Side-chain swaps in an antibody Fv against an archaeal methyltransferase

The starting design was an antibody Fv, modelled with its heavy CDR-H3 loop along a strand of an archaeal class I SAM-dependent methyltransferase, or possibly one domain of it. All structures and binding effects here were inferred by computation, and none was observed.

Target sequence: MQIEFFDKIYDSWKPKQLEKFEQLLPILKPFIRSSHSLLDLGIGRAWFESFLLDRSIRLSRIVGADINQFLVSPRLSWVQYEFSKNFQTQEKFDWVVCFDSLHLLQDKNVLKFLKPKGIALISLPVSLMREIPKFENSEILHEGFIGVQEKDYFQLLQSK

Starting design: VH: EVQLVESGGGLVQPGGSLRLSCAASGFTLSDYFIHWVRQAPGKGLEWVASIYQGVGLESYADSVKGRFTISADTSKNTAYLQMNSLRAEDTAVYYCARKSQVFLGGTTHFLAGMEYWGQGTLVTVSS VL: DIQMTQSPSSLSASVGDRVTITCRASQSISNLLAWYQQKPGKAPKLLIYSADKLQSGVPSRFSGSRSGTDFTLTISSLQPEDFATYYCQQDSPFTKTFGQGTKVEIK

Predicted complex (target, then binder):
Amino acid sequence: MQIEFFDKIYDSWKPKQLEKFEQLLPILKPFIRSSHSLLDLGIGRAWFESFLLDRSIRLSRIVGADINQFLVSPRLSWVQYEFSKNFQTQEKFDWVVCFDSLHLLQDKNVLKFLKPKGIALISLPVSLMREIPKFENSEILHEGFIGVQEKDYFQLLQSK
Amino acid sequence: EVQLVESGGGLVQPGGSLRLSCAASGFTLSDYFIHWVRQAPGKGLEWVASIYQGVGLESYADSVKGRFTISADTSKNTAYLQMNSLRAEDTAVYYCARKSQVFLGGTTHFLAGMEYWGQGTLVTVSS
Amino acid sequence: DIQMTQSPSSLSASVGDRVTITCRASQSISNLLAWYQQKPGKAPKLLIYSADKLQSGVPSRFSGSRSGTDFTLTISSLQPEDFATYYCQQDSPFTKTFGQGTKVEIK
């Protein structure tokens, strides 16, 4: 019963998250290259990765980290999933994304996973914000709000 | 037509208190960052405080932190600056201003700058 | 704390002159910079937003540019109504800092 309840709640969130991804796409697309690698912190059900595939946007490598294992589309079996409370790696990525998950991380210095000049996309629910997140040694390329009913604050950042 | 109108300025003794108002019209105040910016006579512009009412995000310049409080009342579409423990160096014209942003493709994009300003209200701190 | 160093503090120019005003940020601020014009007794007026974008209703003789932490406001052909004080402002989400201003006076 509780597992089924959480699954139904997650399914009801999908349209809202897809709307946010659609709003972000024009901002992200100029920076995306098919040779890029991406780390998704808090990958969940990999809705962002599914969204990219649905728009024929391909990346050379995706690593998804989450504390929970979720059911994901078979189309994403090539993604490397890491289920850990404290994900760590020495690998650096062209992209780091963290949708609605930054406030849940123990180490919020997520830009540590970026290659030089790598791009991070960070979002937080506006309703849960206590402060605007700050990331050292980076430039804010864009910031603003996405979403209609449940707004997120977002930053697009470039590592120095 | 977007307008910001400051009021509540006046003469006050050092150590006194004053509350400024910034009445907004032509837009919903809680959708924007609102700033207070001051200008001492014959001097340049100095940022004082900012608020985003939607989630109560507030920030303050070091020169006023602990003495000034920015707030807003969405039912009156008005922002406020409560100024306590006033000093002679707080003497200035106080402006309220709205952060520039554009809504495009379902996204609110923040732009660097403050597009709309009020006319200012003068605060004089003198014994 | 981000410091904005604006230069010159004043200049004298004739109508038709090309005028250049610069600001330097003490650290990288991306394109998070604005330029304002202020006339005596009036509120500042936004000229340039996001470093190099012309605000609606502002004449095209005004332009902004960025090179690293150096920002420039240019008036390509100074007009009588352009004699005013100009300010740059960094607009990070955390703090806002104005340059000290540049007074443009008639020669």
């Amino acid at each position: 019963m509780q597992i089924e309840f959480f699954d139904k709640i997650y399914d009801s969130w999908k349209p809202k998250q897809l709307e946010k991804f659609e709003q972000l796409l024009p901002i992200l697309k100029p920076f995306i290259r098919s040779s890029h690698s991406l780390l998704d912190l808090g990958i969940g059900r990999a809705w962002f990765e599914s969204f990219l595939l649905d728009r024929s946007i391909r990346l050379s490598r995706i690593v998804g980290a989450d504390i929970n294992q979720f059911l994901v589309s078979p189309r994403l079996s090539w993604v490397q999933y890491e289920f850990s409370k404290n994900f760590q790696t020495q690998e650096k990525f062209d992209w780091v994304v963290c949708f609605d998950s930054l406030h849940l991380l123990q180490d919020k210095n997520v830009l540590k996973f970026l290659k030089p000049k790598g791009i991070a996309l960070i979002s937080l629910p506006v309703s849960l914000m206590r402060e605007i997140p700050k990331f050292e040694n980076s430039e804010i390329l864009h910031e603003g709000f996405i979403g209609v009913q449940e707004k997120d604050y977002f930053q697009l950042l470039q590592s120095k | 037509e977007v307008q910001l109108v400051e009021s509540g300025g006046g003469l006050v003794q050092p150590g006194g208190s004053l509350r400024l108002s910034c009445a907004a019209s032509g837009f919903t105040l809680s959708d924007y960052f609102i700033h207070w910016v001051r200008q001492a006579p014959g001097k340049g512009l100095e940022w004082v405080a900012s608020i985003y009412q939607g989630v109560g995000l507030e920030s303050y310049a070091d020169s006023v932190k602990g003495r000034f409080t920015i707030s807003a009342d969405t039912s009156k579409n008005t922002a406020y600056l409560q100024m306590n423990s006033l000093r002679a160096e707080d003497t200035a014209v106080y402006y309220c201003a709205r952060k520039s942003q554009v809504f495009l493709g379902g996204t609110t994009h923040f732009l660097a700058g403050m597009e709309y300003w009020g006319q200012g209200t003068l605060v004089t701190v003198s014994s | 704390d981000i410091q904005m160093t604006q230069s010159p503090s004043s200049l004298s120019a004739s109508v038709g002159d090309r005028v250049t005003i610069t600001c330097r940020a003490s650290q990288s601020i991306s394109n998070l910079l604005a330029w304002y014009q202020q006339k005596p007794g009036k509120a500042p007026k936004l000229l340039i937003y996001s470093a190099d974008k012309l605000q609606s209703g502002v004449p095209s003789r005004f332009s902004g540019s960025r090179s690293g932490t150096d920002f420039t406001l240019t008036i390509s052909s100074l007009q009588p109504e352009d004699f005013a004080t100009y300010y740059c402002q960094q607009d990070s989400p955390f703090t806002k800092t104005f340059g000290q201003g540049t007074k443009v006076e008639i020669k």

Numbering runs sequentially along each chain and follows no antibody scheme. Heavy Thr108 and Phe110 made backbone-to-backbone hydrogen bonds with target Phe145 and Glu143. Nearby, heavy Thr107 and His109 reached target helix residues Gln23 and Ile27, while heavy Tyr52 and Val55 rested on target Phe145 and Val126. Light Ser30 hydrogen-bonded to the backbone of target Ile140, and light Arg66 formed a salt bridge with target Glu139.

In the first round, given light p.Pro93Asp, predicted binding stayed about level. The CDR-L3 proline had grazed target Glu143, and the aspartate only grazed target Lys134. Light Ser92 gained a hydrogen bond to that lysine and light Ser30 packed against target Ile140, to no clear benefit. The starting sequence remained the working design.

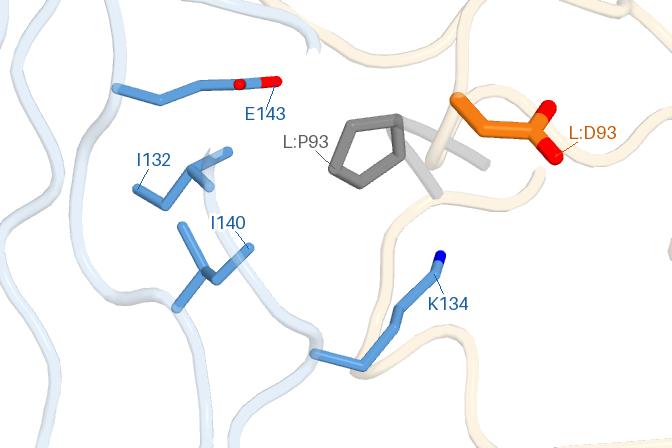
Light p.Pro93Asp near target Lys134 and Glu143, with the old side chain gray, the new one orange and target residues blue. Here and below, any dashes link polar atoms that lie close in one sampled model; the description keeps to bonds found in a majority of the models.

Together, heavy p.Phe33Val, light p.Pro93Ser and light p.Phe94Met were predicted to hinder binding severely. Heavy Phe33 had held no steady contact, and the two light residues had only brushed target Glu143 and Ile132. The variant could not be placed reliably on the target, and those faint contacts did not explain why. All three swaps were dropped.

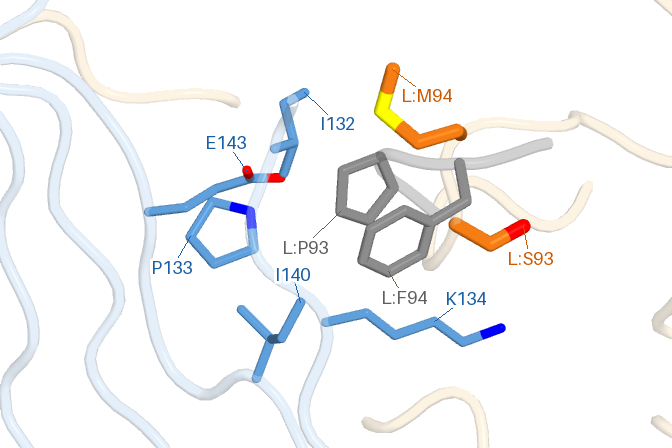
Light p.Pro93Ser and p.Phe94Met overlaid on the earlier pose, near target Ile132, Lys134 and Glu143.

The light p.Ser30Pro variant lost modelled binding strength against the working design. Proline has neither a hydroxyl nor a backbone NH, so it could not donate the hydrogen bond that this CDR-L1 serine had made to target Ile140, and it only skimmed target residues 138 to 140. Light Asn31 took up a bond to the same backbone, but this and other new contacts apparently did not compensate. The serine stayed.

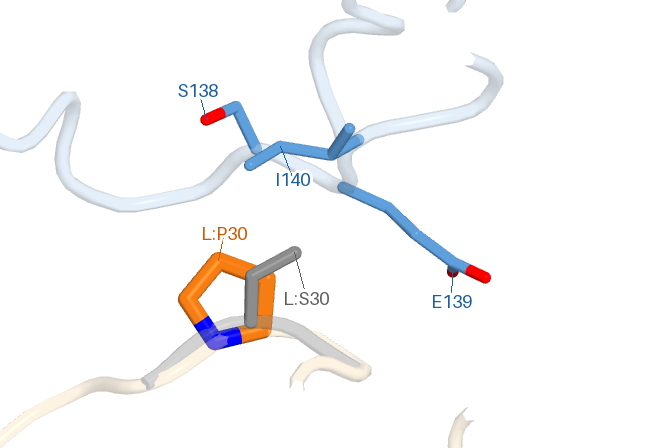
Light p.Ser30Pro beside target Ser138, Glu139 and Ile140, with the old binder overlaid on the new pose.

With heavy p.Leu57Thr and light p.Phe94Leu, predicted binding dropped steeply. The original residues, in CDR-H2 and CDR-L3, had been in marginal contact with target Met129 and Ile132 respectively. Both swaps removed hydrophobic bulk, but no dependable pose emerged to show whether that mattered, and neither was kept.

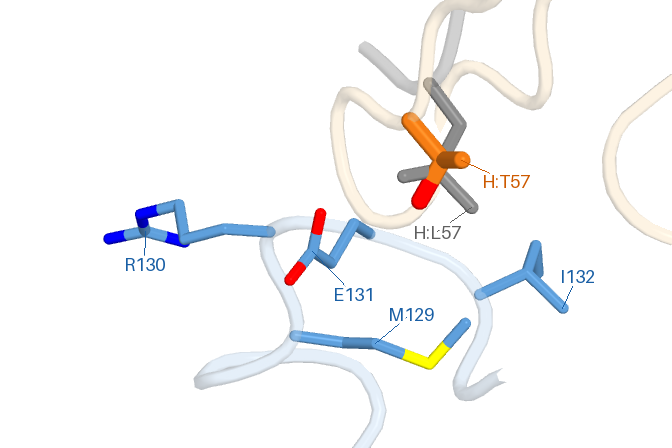
Heavy p.Leu57Thr near target Met129, Arg130 and Ile132.

Light p.Ser92Tyr was predicted to help binding greatly. The CDR-L3 serine had made no lasting contact, whereas tyrosine packed against target Lys134 and Ile140. An aromatic ring can cover both a lysine's aliphatic stem and a branched hydrophobic side chain, so it probably filled space that serine could not reach. Heavy Leu57 also settled against target Met129. This variant became the working design.

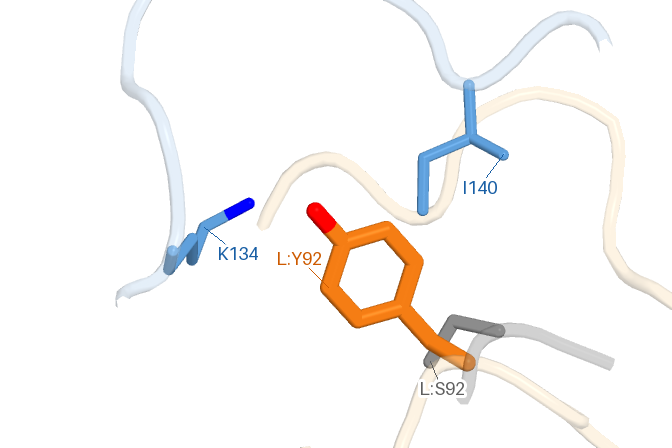
Light p.Ser92Tyr with target Lys134 and Ile140.

The variant carrying heavy p.Thr107Lys, light p.Ser30Asp and light p.Phe94Tyr lost much of its predicted binding strength and had no trustworthy pose. Heavy Thr107 had bonded to the backbone of target Gln23 and packed against target Ile146 and Phe154, a hydrophobic setting that might not suit lysine. Light Ser30 had lain against target Glu139, which could repel aspartate. Light Phe94 had by then been resting on target Met129, Arg130 and Tyr153. No single cause could be assigned, and the set was discarded.

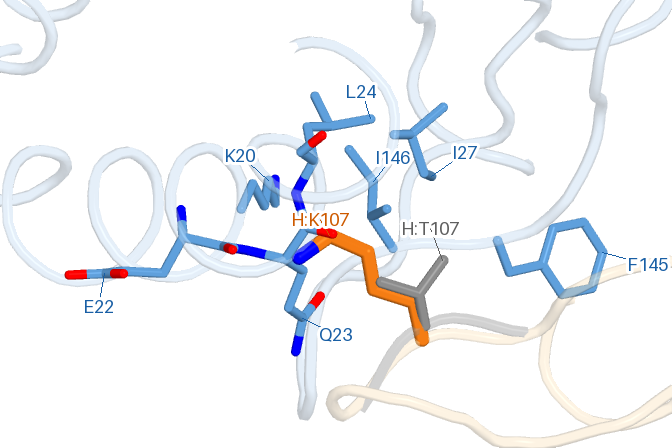
Heavy p.Thr107Lys overlaid on the earlier pose, near target Gln23, Ile27 and Ile146.

Given heavy p.Thr107Ala, heavy p.Thr108Ile and light p.Phe94Leu, predicted binding rose. Heavy Ala107 gave up threonine's hydrogen bond and hydrophobic contacts and simply packed against target Gln23. Heavy Ile108 retained the backbone bond and packing with target Phe145. Light Leu94 held target Met129 and Arg130 but left Tyr153, and heavy Leu57 came off target Met129.

These mostly lost contacts did not explain the gain. Isoleucine is beta-branched like threonine but more hydrophobic, so it may have suited the phenyl ring better, though its effect was not isolated. Light Leu94, earlier part of a steep drop, was evidently tolerable in this company. All three swaps entered the working design.

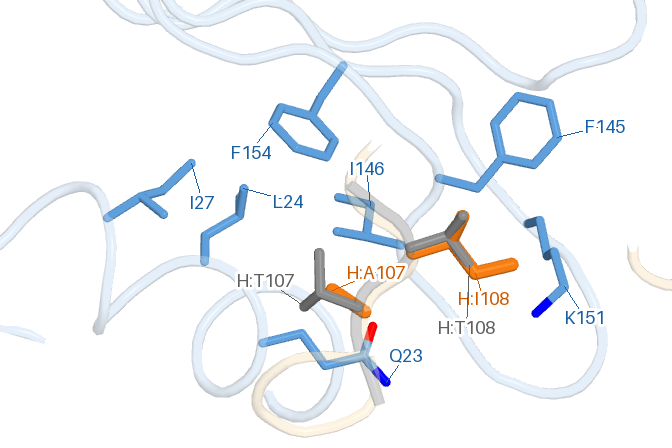
Heavy p.Thr107Ala and p.Thr108Ile with target Gln23, Phe145, Ile146 and Phe154.

The combination of heavy p.Phe110Arg, light p.Ser28Asp and light p.Leu94Phe was expected to hinder binding. Heavy Arg110 preserved the contacts along target residues 143 to 145 and added a salt bridge to Glu143. Light Asp28 traded a backbone hydrogen bond with target Lys134 for a salt bridge to target Lys160, but sat close to the like-charged target Glu139. Light Phe94 regained target Tyr153, while heavy Glu58 lost its backbone bond to target Arg130. Repulsion and lost bonds may have outweighed the new ion pairs, and nothing was carried forward.

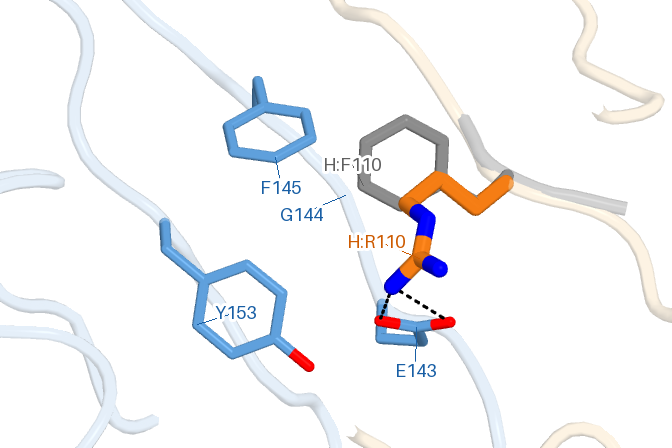
Heavy p.Phe110Arg with target Glu143, Gly144, Phe145 and Tyr153.

The modelled interaction of the heavy p.Val55Leu and p.Ile108Leu variant was weaker than that of the working design. Heavy Leu55 still touched target Val126, Phe145 and Lys151, and heavy Leu108 still bonded to and packed against target Phe145. Light Ser30 stopped packing on target Glu139. Such similar contacts explained little, although both swaps removed a beta branch, which may have altered fit or backbone preference. Both were set aside.

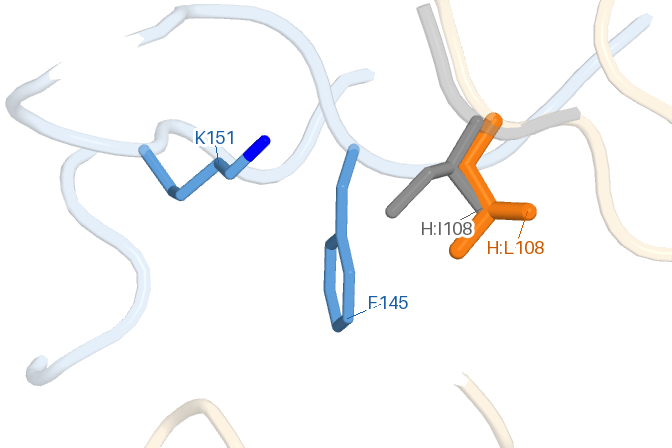
Heavy p.Ile108Leu with target Phe145 and Lys151.

With heavy p.Tyr52Trp and p.Phe110Asn, computed binding dropped. Tryptophan packed against target Phe145 as tyrosine had. Asparagine kept the backbone bond and added a hydrogen bond to target Glu143, but no longer covered target Gly144 and Phe145. Heavy Val55 also left that ring, and heavy Glu58 lost its bond to target Arg130. The extra polar contact was plausibly a poor exchange for the packing, and the working design stood.

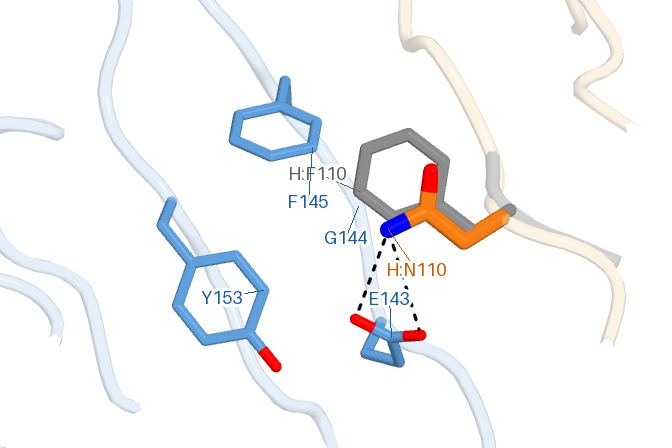
Heavy p.Phe110Asn with target Glu143, Gly144, Phe145 and Tyr153.

Heavy p.Gln53His and p.His109Leu together were predicted to help binding. Position 53 had no stable target contact before or after. At 109, histidine had touched target Ile27, while leucine reached both Ile27 and Phe154. A nonpolar side chain suits this patch between helix and strand, making leucine the likelier contributor, though it was never tried alone. Both swaps joined the working design.

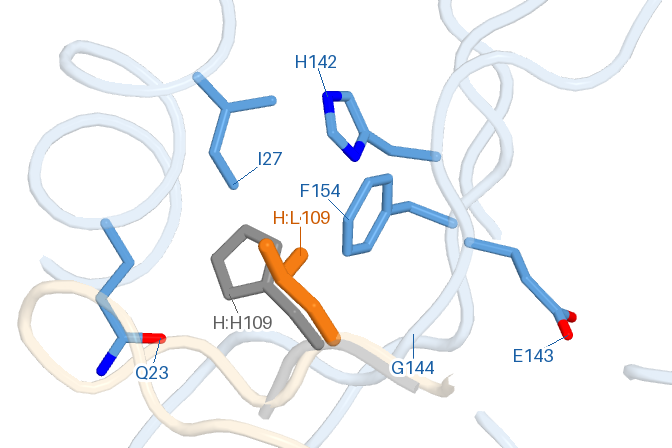
Heavy p.His109Leu with target Ile27 and Phe154.

The variant with heavy p.Ile108Arg, light p.Ser28Leu and light p.Tyr92Leu lost predicted binding strength. Heavy Arg108 maintained the backbone bond and packing with target Phe145, but both light leucines lacked steady contacts. That removed the backbone bond from light Ser28 to target Lys134 and the tyrosine's cover of target Lys134 and Ile140. The loss fitted the earlier value of that ring, though three swaps shared responsibility. None was retained.

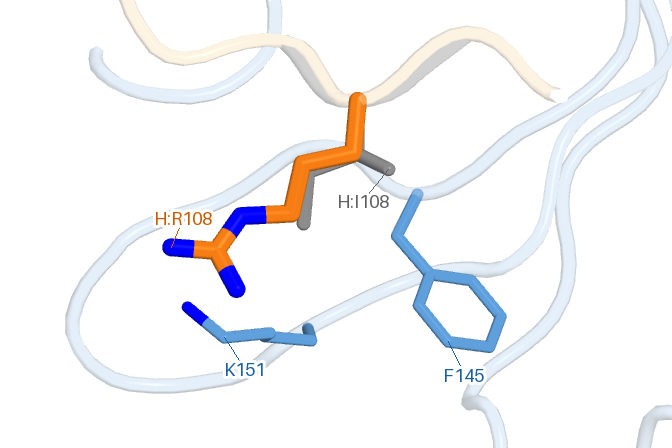
Heavy p.Ile108Arg with target Phe145 and Lys151.

Given heavy p.Leu104Tyr, modelled binding stayed roughly level. The CDR-H3 leucine had brushed target Gln23 and Ile27, whereas tyrosine packed against target Pro26 and Ile27. Light Pro93 also met target Met129. The added contact brought no clear advantage, perhaps because it was peripheral, so leucine stayed.

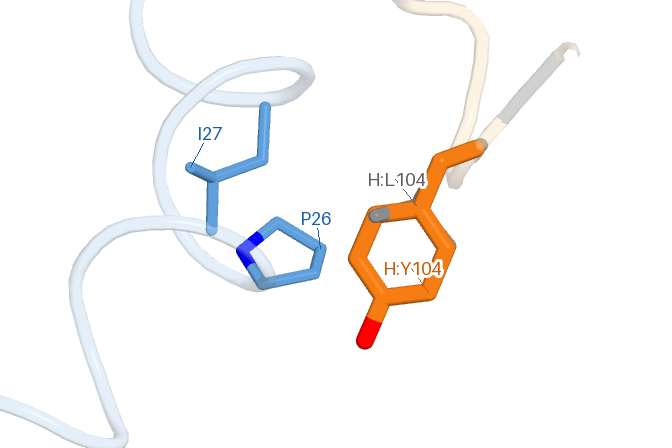
Heavy p.Leu104Tyr with target Pro26 and Ile27.

Heavy p.Phe33Tyr, heavy p.Phe110Lys and light p.Leu94Phe were jointly predicted to hinder binding. Heavy Tyr33 lay on target Phe145, as the phenylalanine had come to do. Heavy Lys110 formed a salt bridge with target Glu143 but lost target Tyr153, which light Phe94 picked up. Heavy Glu58 again lost its bond to target Arg130. As with arginine, pairing with the glutamate seemed insufficient to offset the other changes, and the swaps were dropped.

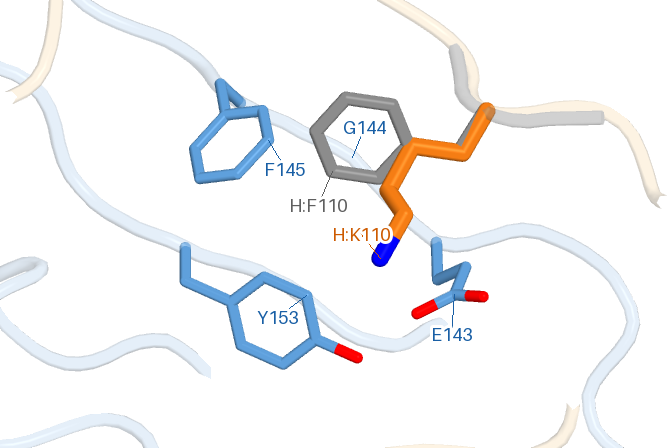
Heavy p.Phe110Lys with target Glu143, Gly144, Phe145 and Tyr153.

The heavy p.Val55Thr and p.Leu57Phe variant kept about the predicted strength of the working design. Threonine held target Val126 and Lys151 but lost Phe145, while phenylalanine extended position 57 from target Val126 to Met129 and Arg130. A loss and a gain may have cancelled, or both may have mattered little. The working design was unchanged.

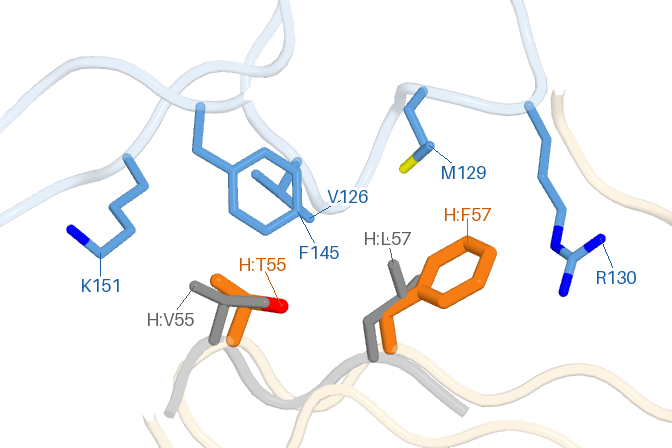
Heavy p.Val55Thr and p.Leu57Phe with target Val126, Met129, Arg130, Phe145 and Lys151.

The best design overall carried heavy p.Gln53His, p.Thr107Ala, p.Thr108Ile and p.His109Leu with light p.Ser92Tyr and p.Phe94Leu. Its predicted binding was far better than that of the starting design, and its interface was modelled with confidence.

Final design: VH: EVQLVESGGGLVQPGGSLRLSCAASGFTLSDYFIHWVRQAPGKGLEWVASIYHGVGLESYADSVKGRFTISADTSKNTAYLQMNSLRAEDTAVYYCARKSQVFLGGAILFLAGMEYWGQGTLVTVSS VL: DIQMTQSPSSLSASVGDRVTITCRASQSISNLLAWYQQKPGKAPKLLIYSADKLQSGVPSRFSGSRSGTDFTLTISSLQPEDFATYYCQQDYPLTKTFGQGTKVEIK

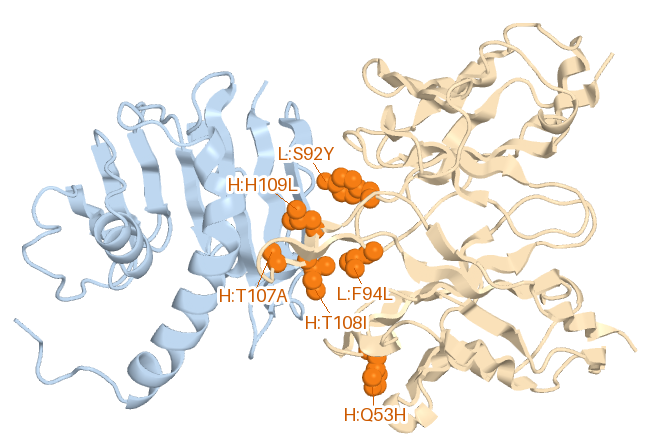
The final complex, with the target pale blue, the binder pale orange and side chains that differ from the start as orange spheres.

The predictions favored a binder that paired its CDR-H3 backbone with target Glu143 and Phe145 and surrounded the Phe145 ring with hydrophobic side chains: aromatics at heavy 33, 52 and 110, valine at heavy 55 and isoleucine at heavy 108. Leucine at heavy 109 suited target Ile27 and Phe154, with a small residue at heavy 107. The clearest single gain came from tyrosine at light 92, across target Lys134 and Ile140. The favored design also kept light Ser28 and Ser30 for hydrogen bonds, light Arg66 against target Glu139 and light Leu94 on target Met129 and Arg130.

The predictions argued against proline at light 30. With less certainty, since these swaps came in groups, they also disfavored polar or charged residues at heavy 110, acidic residues near target Glu139, leucine or arginine at heavy 108, and leucine at light 92. Overall, they favored well-fitted nonpolar packing around preserved backbone bonds over added salt bridges.